Nanobody design against a NifU family protein

The target is a NifU family protein from Eubacteriales, possibly a single domain of it: MTDKVSAVIERIRPLLQKEGKDLRLVDVNDQGIVLVRLEGDCKKCPVSAATLKLVVENLLTKEIEGINKVIGI

Starting nanobody, numbered sequentially along the chain: QVQLQESGGGLVQAGGSLRLSCAASGRTESILVMGWFRQAPGKEREFVAAILWDNGRTNYADSVKGRFTISRDNAKNTVYLQMNSLKPEDTAVYYCAALAHVDYYRLGAYWGQGTQVTVSS

The predicted pose of the binder on its target:
Amino acid sequence: MTDKVSAVIERIRPLLQKEGKDLRLVDVNDQGIVLVRLEGDCKKCPVSAATLKLVVENLLTKEIEGINKVIGI
Amino acid sequence: QVQLQESGGGLVQAGGSLRLSCAASGRTESILVMGWFRQAPGKEREFVAAILWDNGRTNYADSVKGRFTISRDNAKNTVYLQMNSLKPEDTAVYYCAALAHVDYYRLGAYWGQGTQVTVSS
């Protein structure tokens, strides 16, 4: 499960890194809750932090069985 | 690839309304989210609103909540921004943006050319 979650996260990271941002996987628990951290300044982000959370959640729940929610910290 | 074209900008008096449109063409089936950003003279581009393509969930900047509404028309591959109760500080070039798959393993960001919105007092 964690390996699959990491793969999805890695698809998004290059977009953010071009703008001085990053998205890091913090944890995946056995309840299907994924913790992520958005790092860096949001001044030139191609998406807002809240929108990014929604996109990541949508991708993870569609592609990986057992993922239910994404929480940002 | 995805191409985005904005329309609907113009000059409007404070308190008025405008509706922006953004038509997507090309590989539109790959779109994950569409939205709007704006850039006022001398300021950095800022987020306005976004809508997820497949489930319709929305997100708004605090400065526009309650005044702006983002929506989409699936059949036309078009996203709309209804802007009500406009203020002079809403004056900016508004850019349509999309996040879409380039392939299964990669995502890309796409931007329109921008449409000017000017709100006079």

Every structure and binding outcome here was computed, and none was measured.

Trial 1. L107I improved predicted binding and gave the first working design. The starting nanobody could not be placed reliably on the target. With isoleucine at this CDR3 position, the residue packed against target Arg11, and their backbones formed a hydrogen bond. Leucine and isoleucine are equally large and similarly hydrophobic, so the difference probably lay in shape.

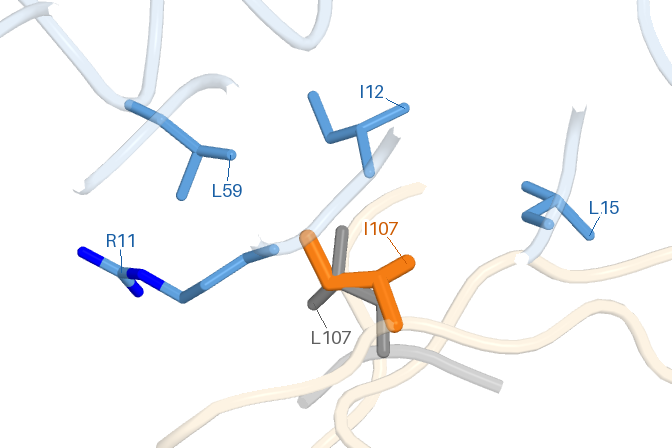
L107I beside target Arg11, Ile12, Leu15 and Leu59, with the old side chain gray, the new one orange and target residues blue. Only one of the repeated predictions is pictured each time, with dashes for its possible hydrogen bonds; the text goes by what most predictions agree on, which may be fewer bonds.

Trial 2. L52T+R57N came out behind the working design in the prediction. In CDR2, Leu52 had rested against target Leu54 and Asn58, while Arg57 formed a salt bridge with target Glu57. The variant had no dependable binding mode. Losing either the hydrophobic bulk or the charge could have been responsible.

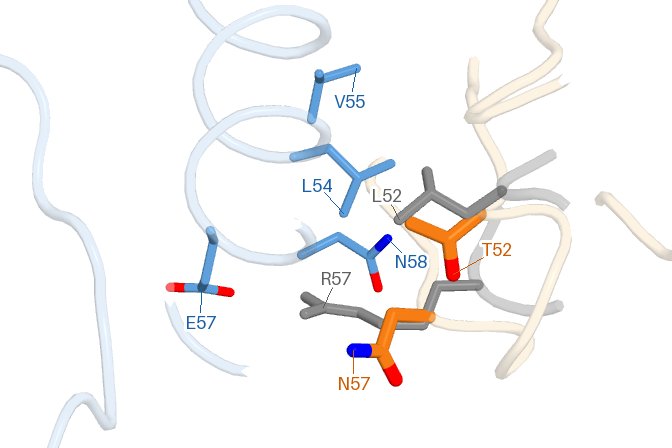
L52T+R57N with target Leu54, Val55, Glu57 and Asn58.

Trial 3. I107E was expected to reduce affinity. Ile107 had lain against target Arg11, and with glutamate the model no longer settled on a complex. Although an acid might seem a natural partner for arginine, this position apparently needed nonpolar packing.

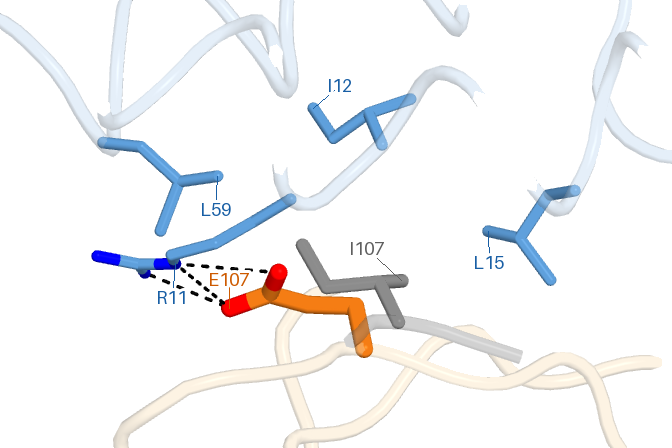
I107E with target Arg11, Ile12, Leu15 and Leu59.

Trial 4. With G108E, predicted binding improved, and the change was kept. Gly108 in CDR3 had only grazed target Leu15, whereas glutamate reached target Lys18 and formed a salt bridge. Binder His101 also gained a hydrogen bond to target Arg11, suggesting that the new charge pair helped seat the loop.

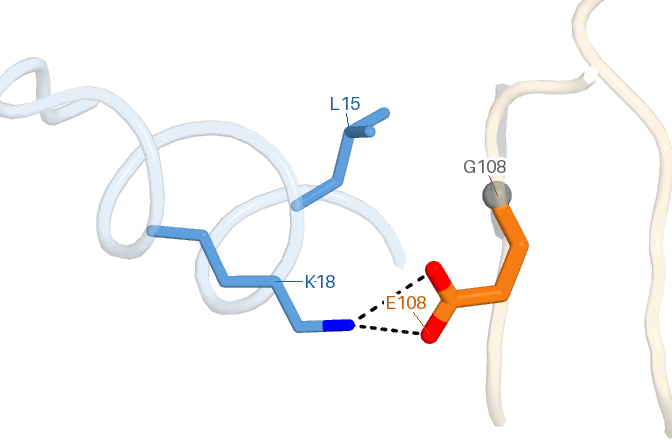
G108E with target Leu15 and Lys18.

Trial 5. R57S+A109G scored above the working design, and both changes were carried forward. Ser57 gave up the salt bridge to target Glu57 and made no lasting contact. In CDR3, Ala109 had packed against target Pro46, while glycine only brushed Pro46 and Leu15. These lighter contacts do not explain the gain. Glycine may have let the loop settle better, but neither change was tested alone.

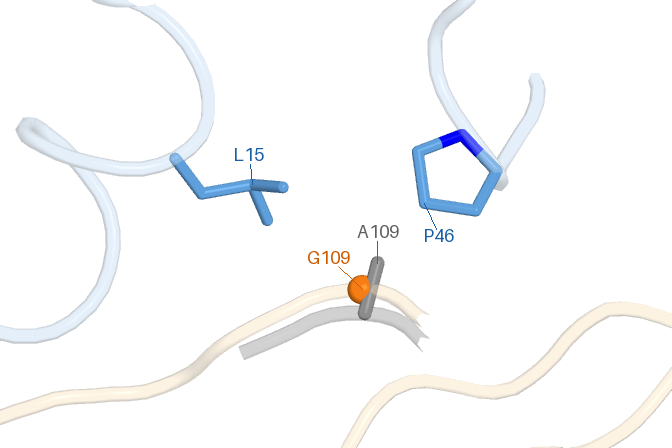
A109G with target Leu15 and Pro46.

Trial 6. Y105H+R106G sharply reduced predicted binding. Tyr105 in CDR3 had skimmed target Glu10 and Arg11, and histidine packed more closely on Arg11; position 106 stayed in marginal contact with it. Elsewhere, binder His101 and Tyr104 lost hydrogen bonds to Arg11, and Leu32 in CDR1 came away from target Leu59. The pair seems to have disturbed the loop's seating, perhaps through glycine's flexibility.

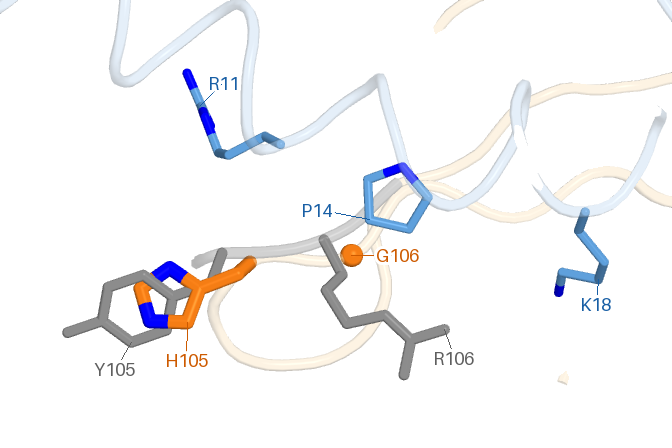
Y105H+R106G with target Arg11, Pro14 and Lys18.

Trial 7. L99F+H101G fell far behind in the prediction. Leu99 in CDR3 had nestled against target Leu15, Pro46 and Val47, and His101 had hydrogen-bonded to target Arg11. No convincing complex remained. Phenylalanine may have fitted that hydrophobic patch poorly, and glycine could not supply the side-chain bond, but their effects cannot be separated.

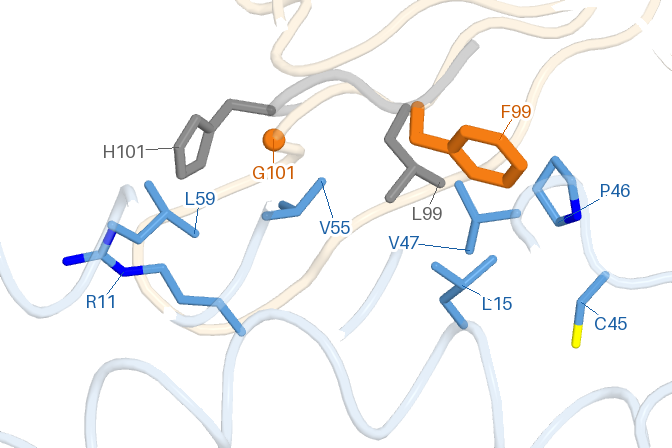
L99F+H101G laid onto the earlier design's pose, with target Arg11, Leu15, Pro46, Val47 and neighbors.

Trial 8. N59L was expected to reduce affinity greatly. Asn59 in CDR2 had formed a hydrogen bond with target Thr51, and the leucine variant could not be placed with confidence. Leucine is similar in size but lacks the amide, so the polar interaction probably mattered.

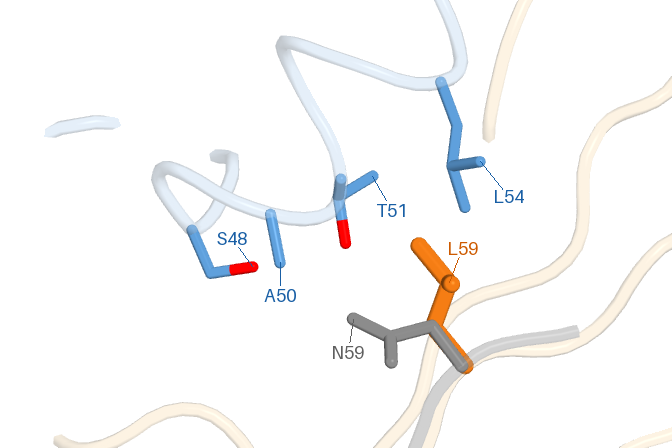
N59L laid onto the earlier design's pose, with target Ser48, Ala50, Thr51 and Leu54.

Trial 9. R106E scored below the working design. Like arginine, glutamate made only glancing contact with target Arg11. Framework Trp111 gained a hydrogen bond to the backbone of target Lys44, but binder His101 and Tyr104 lost hydrogen bonds to Arg11, and Leu32 left target Leu59. The same losses had occurred in trial 6, suggesting that position 106 influenced how the surrounding loop sat.

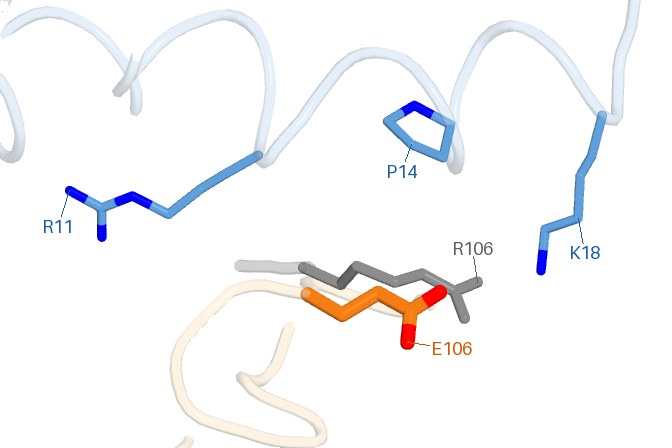
R106E with target Arg11, Pro14 and Lys18.

Trial 10. Predicted binding dropped steeply with G109D. Where glycine had made light contact, aspartate packed against target Leu15 and Pro46 and formed a salt bridge with target Lys18. However, binder Ala97 lost its packing on Pro46, and Trp111 its packing on target Cys45. The added side chain probably pushed its neighbors off this target loop, costing more than the salt bridge returned.

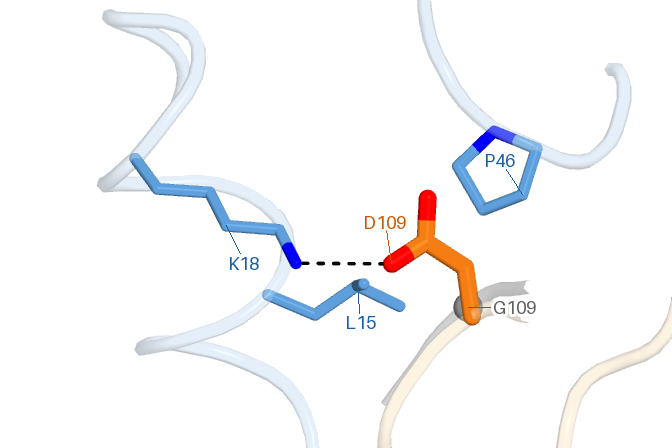
G109D with target Leu15, Lys18 and Pro46.

Trial 11. A97E+G109W came out far behind in the prediction. Ala97, at the base of CDR3, had sat against target Pro46, with Gly109 just reaching Pro46 and Leu15. The variant had no well-defined placement. Either a buried charge or a bulky indole could have disrupted the close fit around the proline.

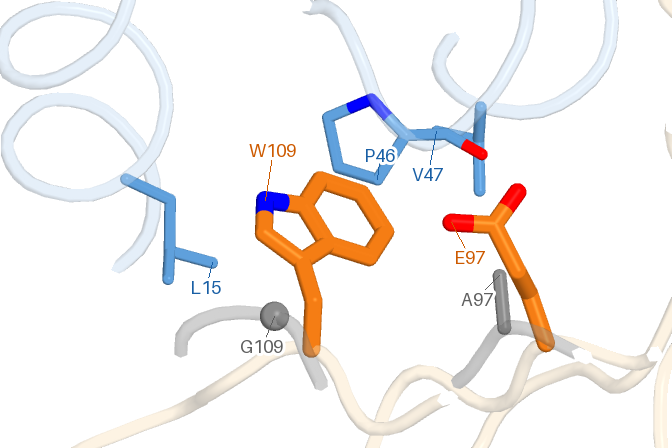
A97E+G109W with target Leu15, Pro46 and Val47.

Trial 12. E108G reduced predicted binding. Returning to glycine exchanged the salt bridge with target Lys18 for a faint contact with Leu15, and binder His101 lost its hydrogen bond to target Arg11. This mirrored trial 4 and supported the idea that Glu108 helped hold the loop in place.

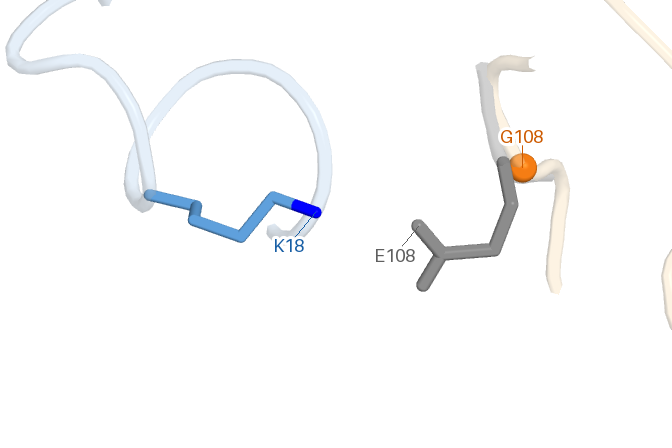
E108G with target Lys18.

Trial 13. A97F+I107V scored far below the working design. Ala97 had packed on target Pro46, and Ile107 on target Arg11 and Ile12, with a backbone hydrogen bond to Arg11. The variant yielded no reliable complex. Phenylalanine may have crowded the proline, or the shorter valine may have left a gap.

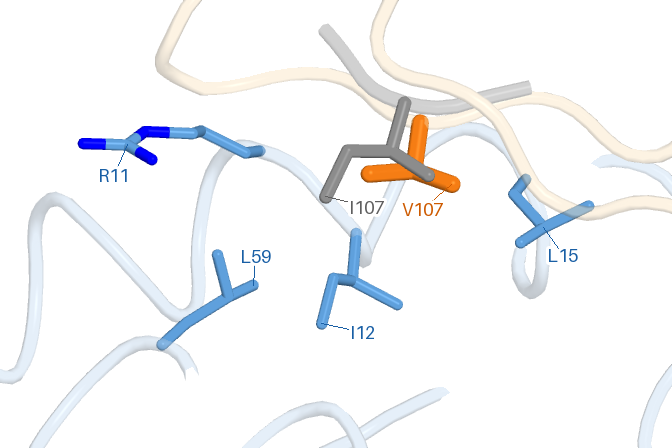
I107V laid onto the earlier design's pose, with target Arg11, Ile12, Leu15 and Leu59.

Trial 14. A98P was expected to weaken binding severely. Ala98 had scarcely met target Pro46, yet the proline variant found no consistent binding mode. Proline restricts the backbone and removes its amide hydrogen, so it probably distorted the base of CDR3 between the contacting residues Ala97 and Leu99.

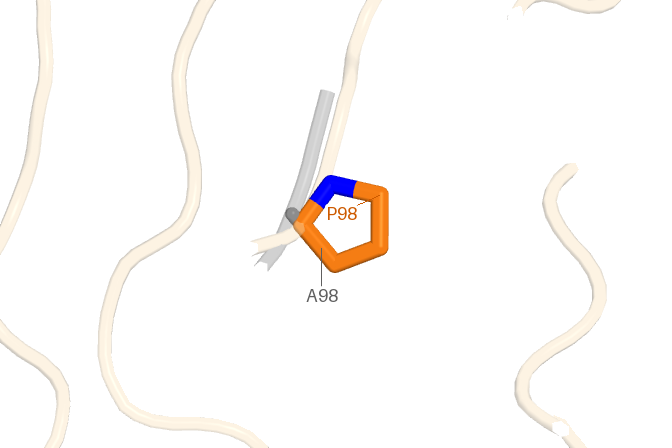
A98P laid onto the earlier design's pose, with no target residue close enough to be drawn.

Trial 15. For G109F, predicted binding was greatly reduced. Glycine had fitted lightly beside target Leu15 and Pro46, and with phenylalanine the placement became uncertain. A hydrophobic ring might suit those neighbors chemically, but aspartate and phenylalanine had now each fared badly alone, pointing to a lack of room.

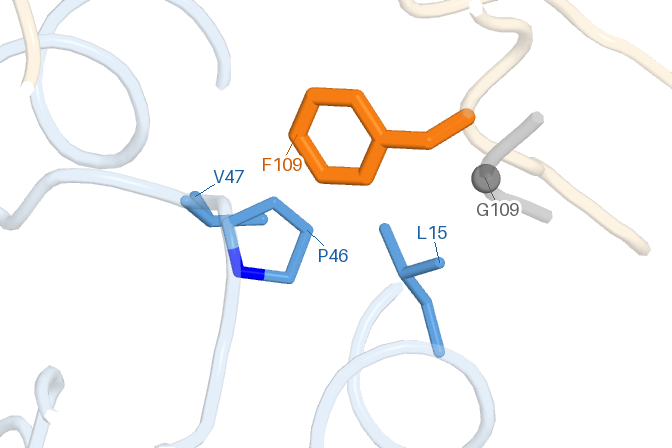
G109F with target Leu15, Pro46 and Val47.

Trial 16. L99T+H101F finished well behind in the prediction, by a large margin. No credible complex replaced the packing of Leu99 on target Leu15, Pro46 and Val47 or the hydrogen bond from His101 to target Arg11. Threonine offers less hydrophobic surface, and phenylalanine lacks histidine's ring nitrogens. As in trial 7, either position could account for the loss.

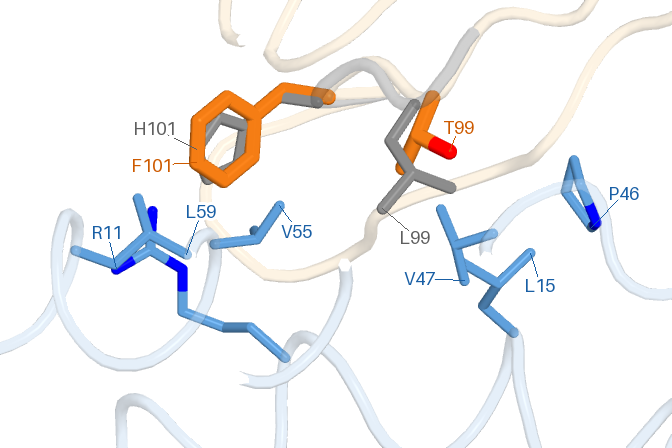
L99T+H101F with target Arg11, Leu15, Pro46, Val47 and neighbors.

Trial 17. S57R+R106L was expected to enhance affinity, and both changes were kept. Ser57 had made no persistent contact, and arginine restored the salt bridge to target Glu57. Arg106 had only skirted target Arg11, whereas leucine packed on target Pro14, a nonpolar ring well suited to it. Either or both could have contributed.

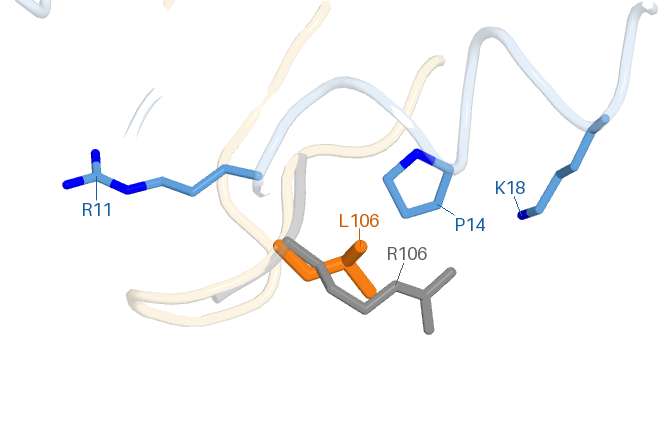
R106L with target Arg11, Pro14 and Lys18.

The best design overall came from trial 17 and carried R106L+L107I+G108E+A109G relative to the start. It scored far above the starting nanobody, although its predicted interface was only moderately certain.

Final sequence: QVQLQESGGGLVQAGGSLRLSCAASGRTESILVMGWFRQAPGKEREFVAAILWDNGRTNYADSVKGRFTISRDNAKNTVYLQMNSLKPEDTAVYYCAALAHVDYYLIEGYWGQGTQVTVSS

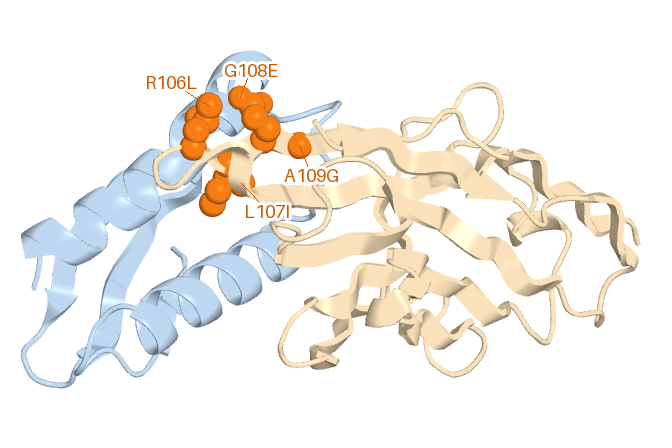
The whole final complex, with the target pale blue, the binder pale orange and side chains that differ from the start as orange spheres.

Against this target, the predictions favor a CDR3 fitted closely to the helical stretch from Arg11 to Lys18. The best-supported choices are isoleucine at binder position 107, packing on target Arg11 and Ile12, and glutamate at 108, pairing with target Lys18. Binder His101 and Tyr104 supply hydrogen bonds to Arg11. Leucine at 106 suits target Pro14, though it was tested only in a pair.

Around target Pro46, the predictions favor small residues at binder positions 97, 98 and 109, with Leu99 covering the hydrophobic patch and framework Phe37 and Trp111 packing alongside. On the target's other contacted helix, binder Leu32, Val33 and Leu52 provide nonpolar cover for Val55 and its neighbors. Binder Asn59 appears to need its amide for target Thr51, and Asp54 pairs with target Lys62. The salt bridge from binder Arg57 to target Glu57 seems optional, since designs advanced both with and without it.

The predictions argue against acids at binder positions 106 and 107, proline at 98, leucine at 59, and bulk or charge at 109. Paired changes also caution against enlarging Ala97 or replacing Leu99 and His101. An added contact is not favored when it costs the packing around it.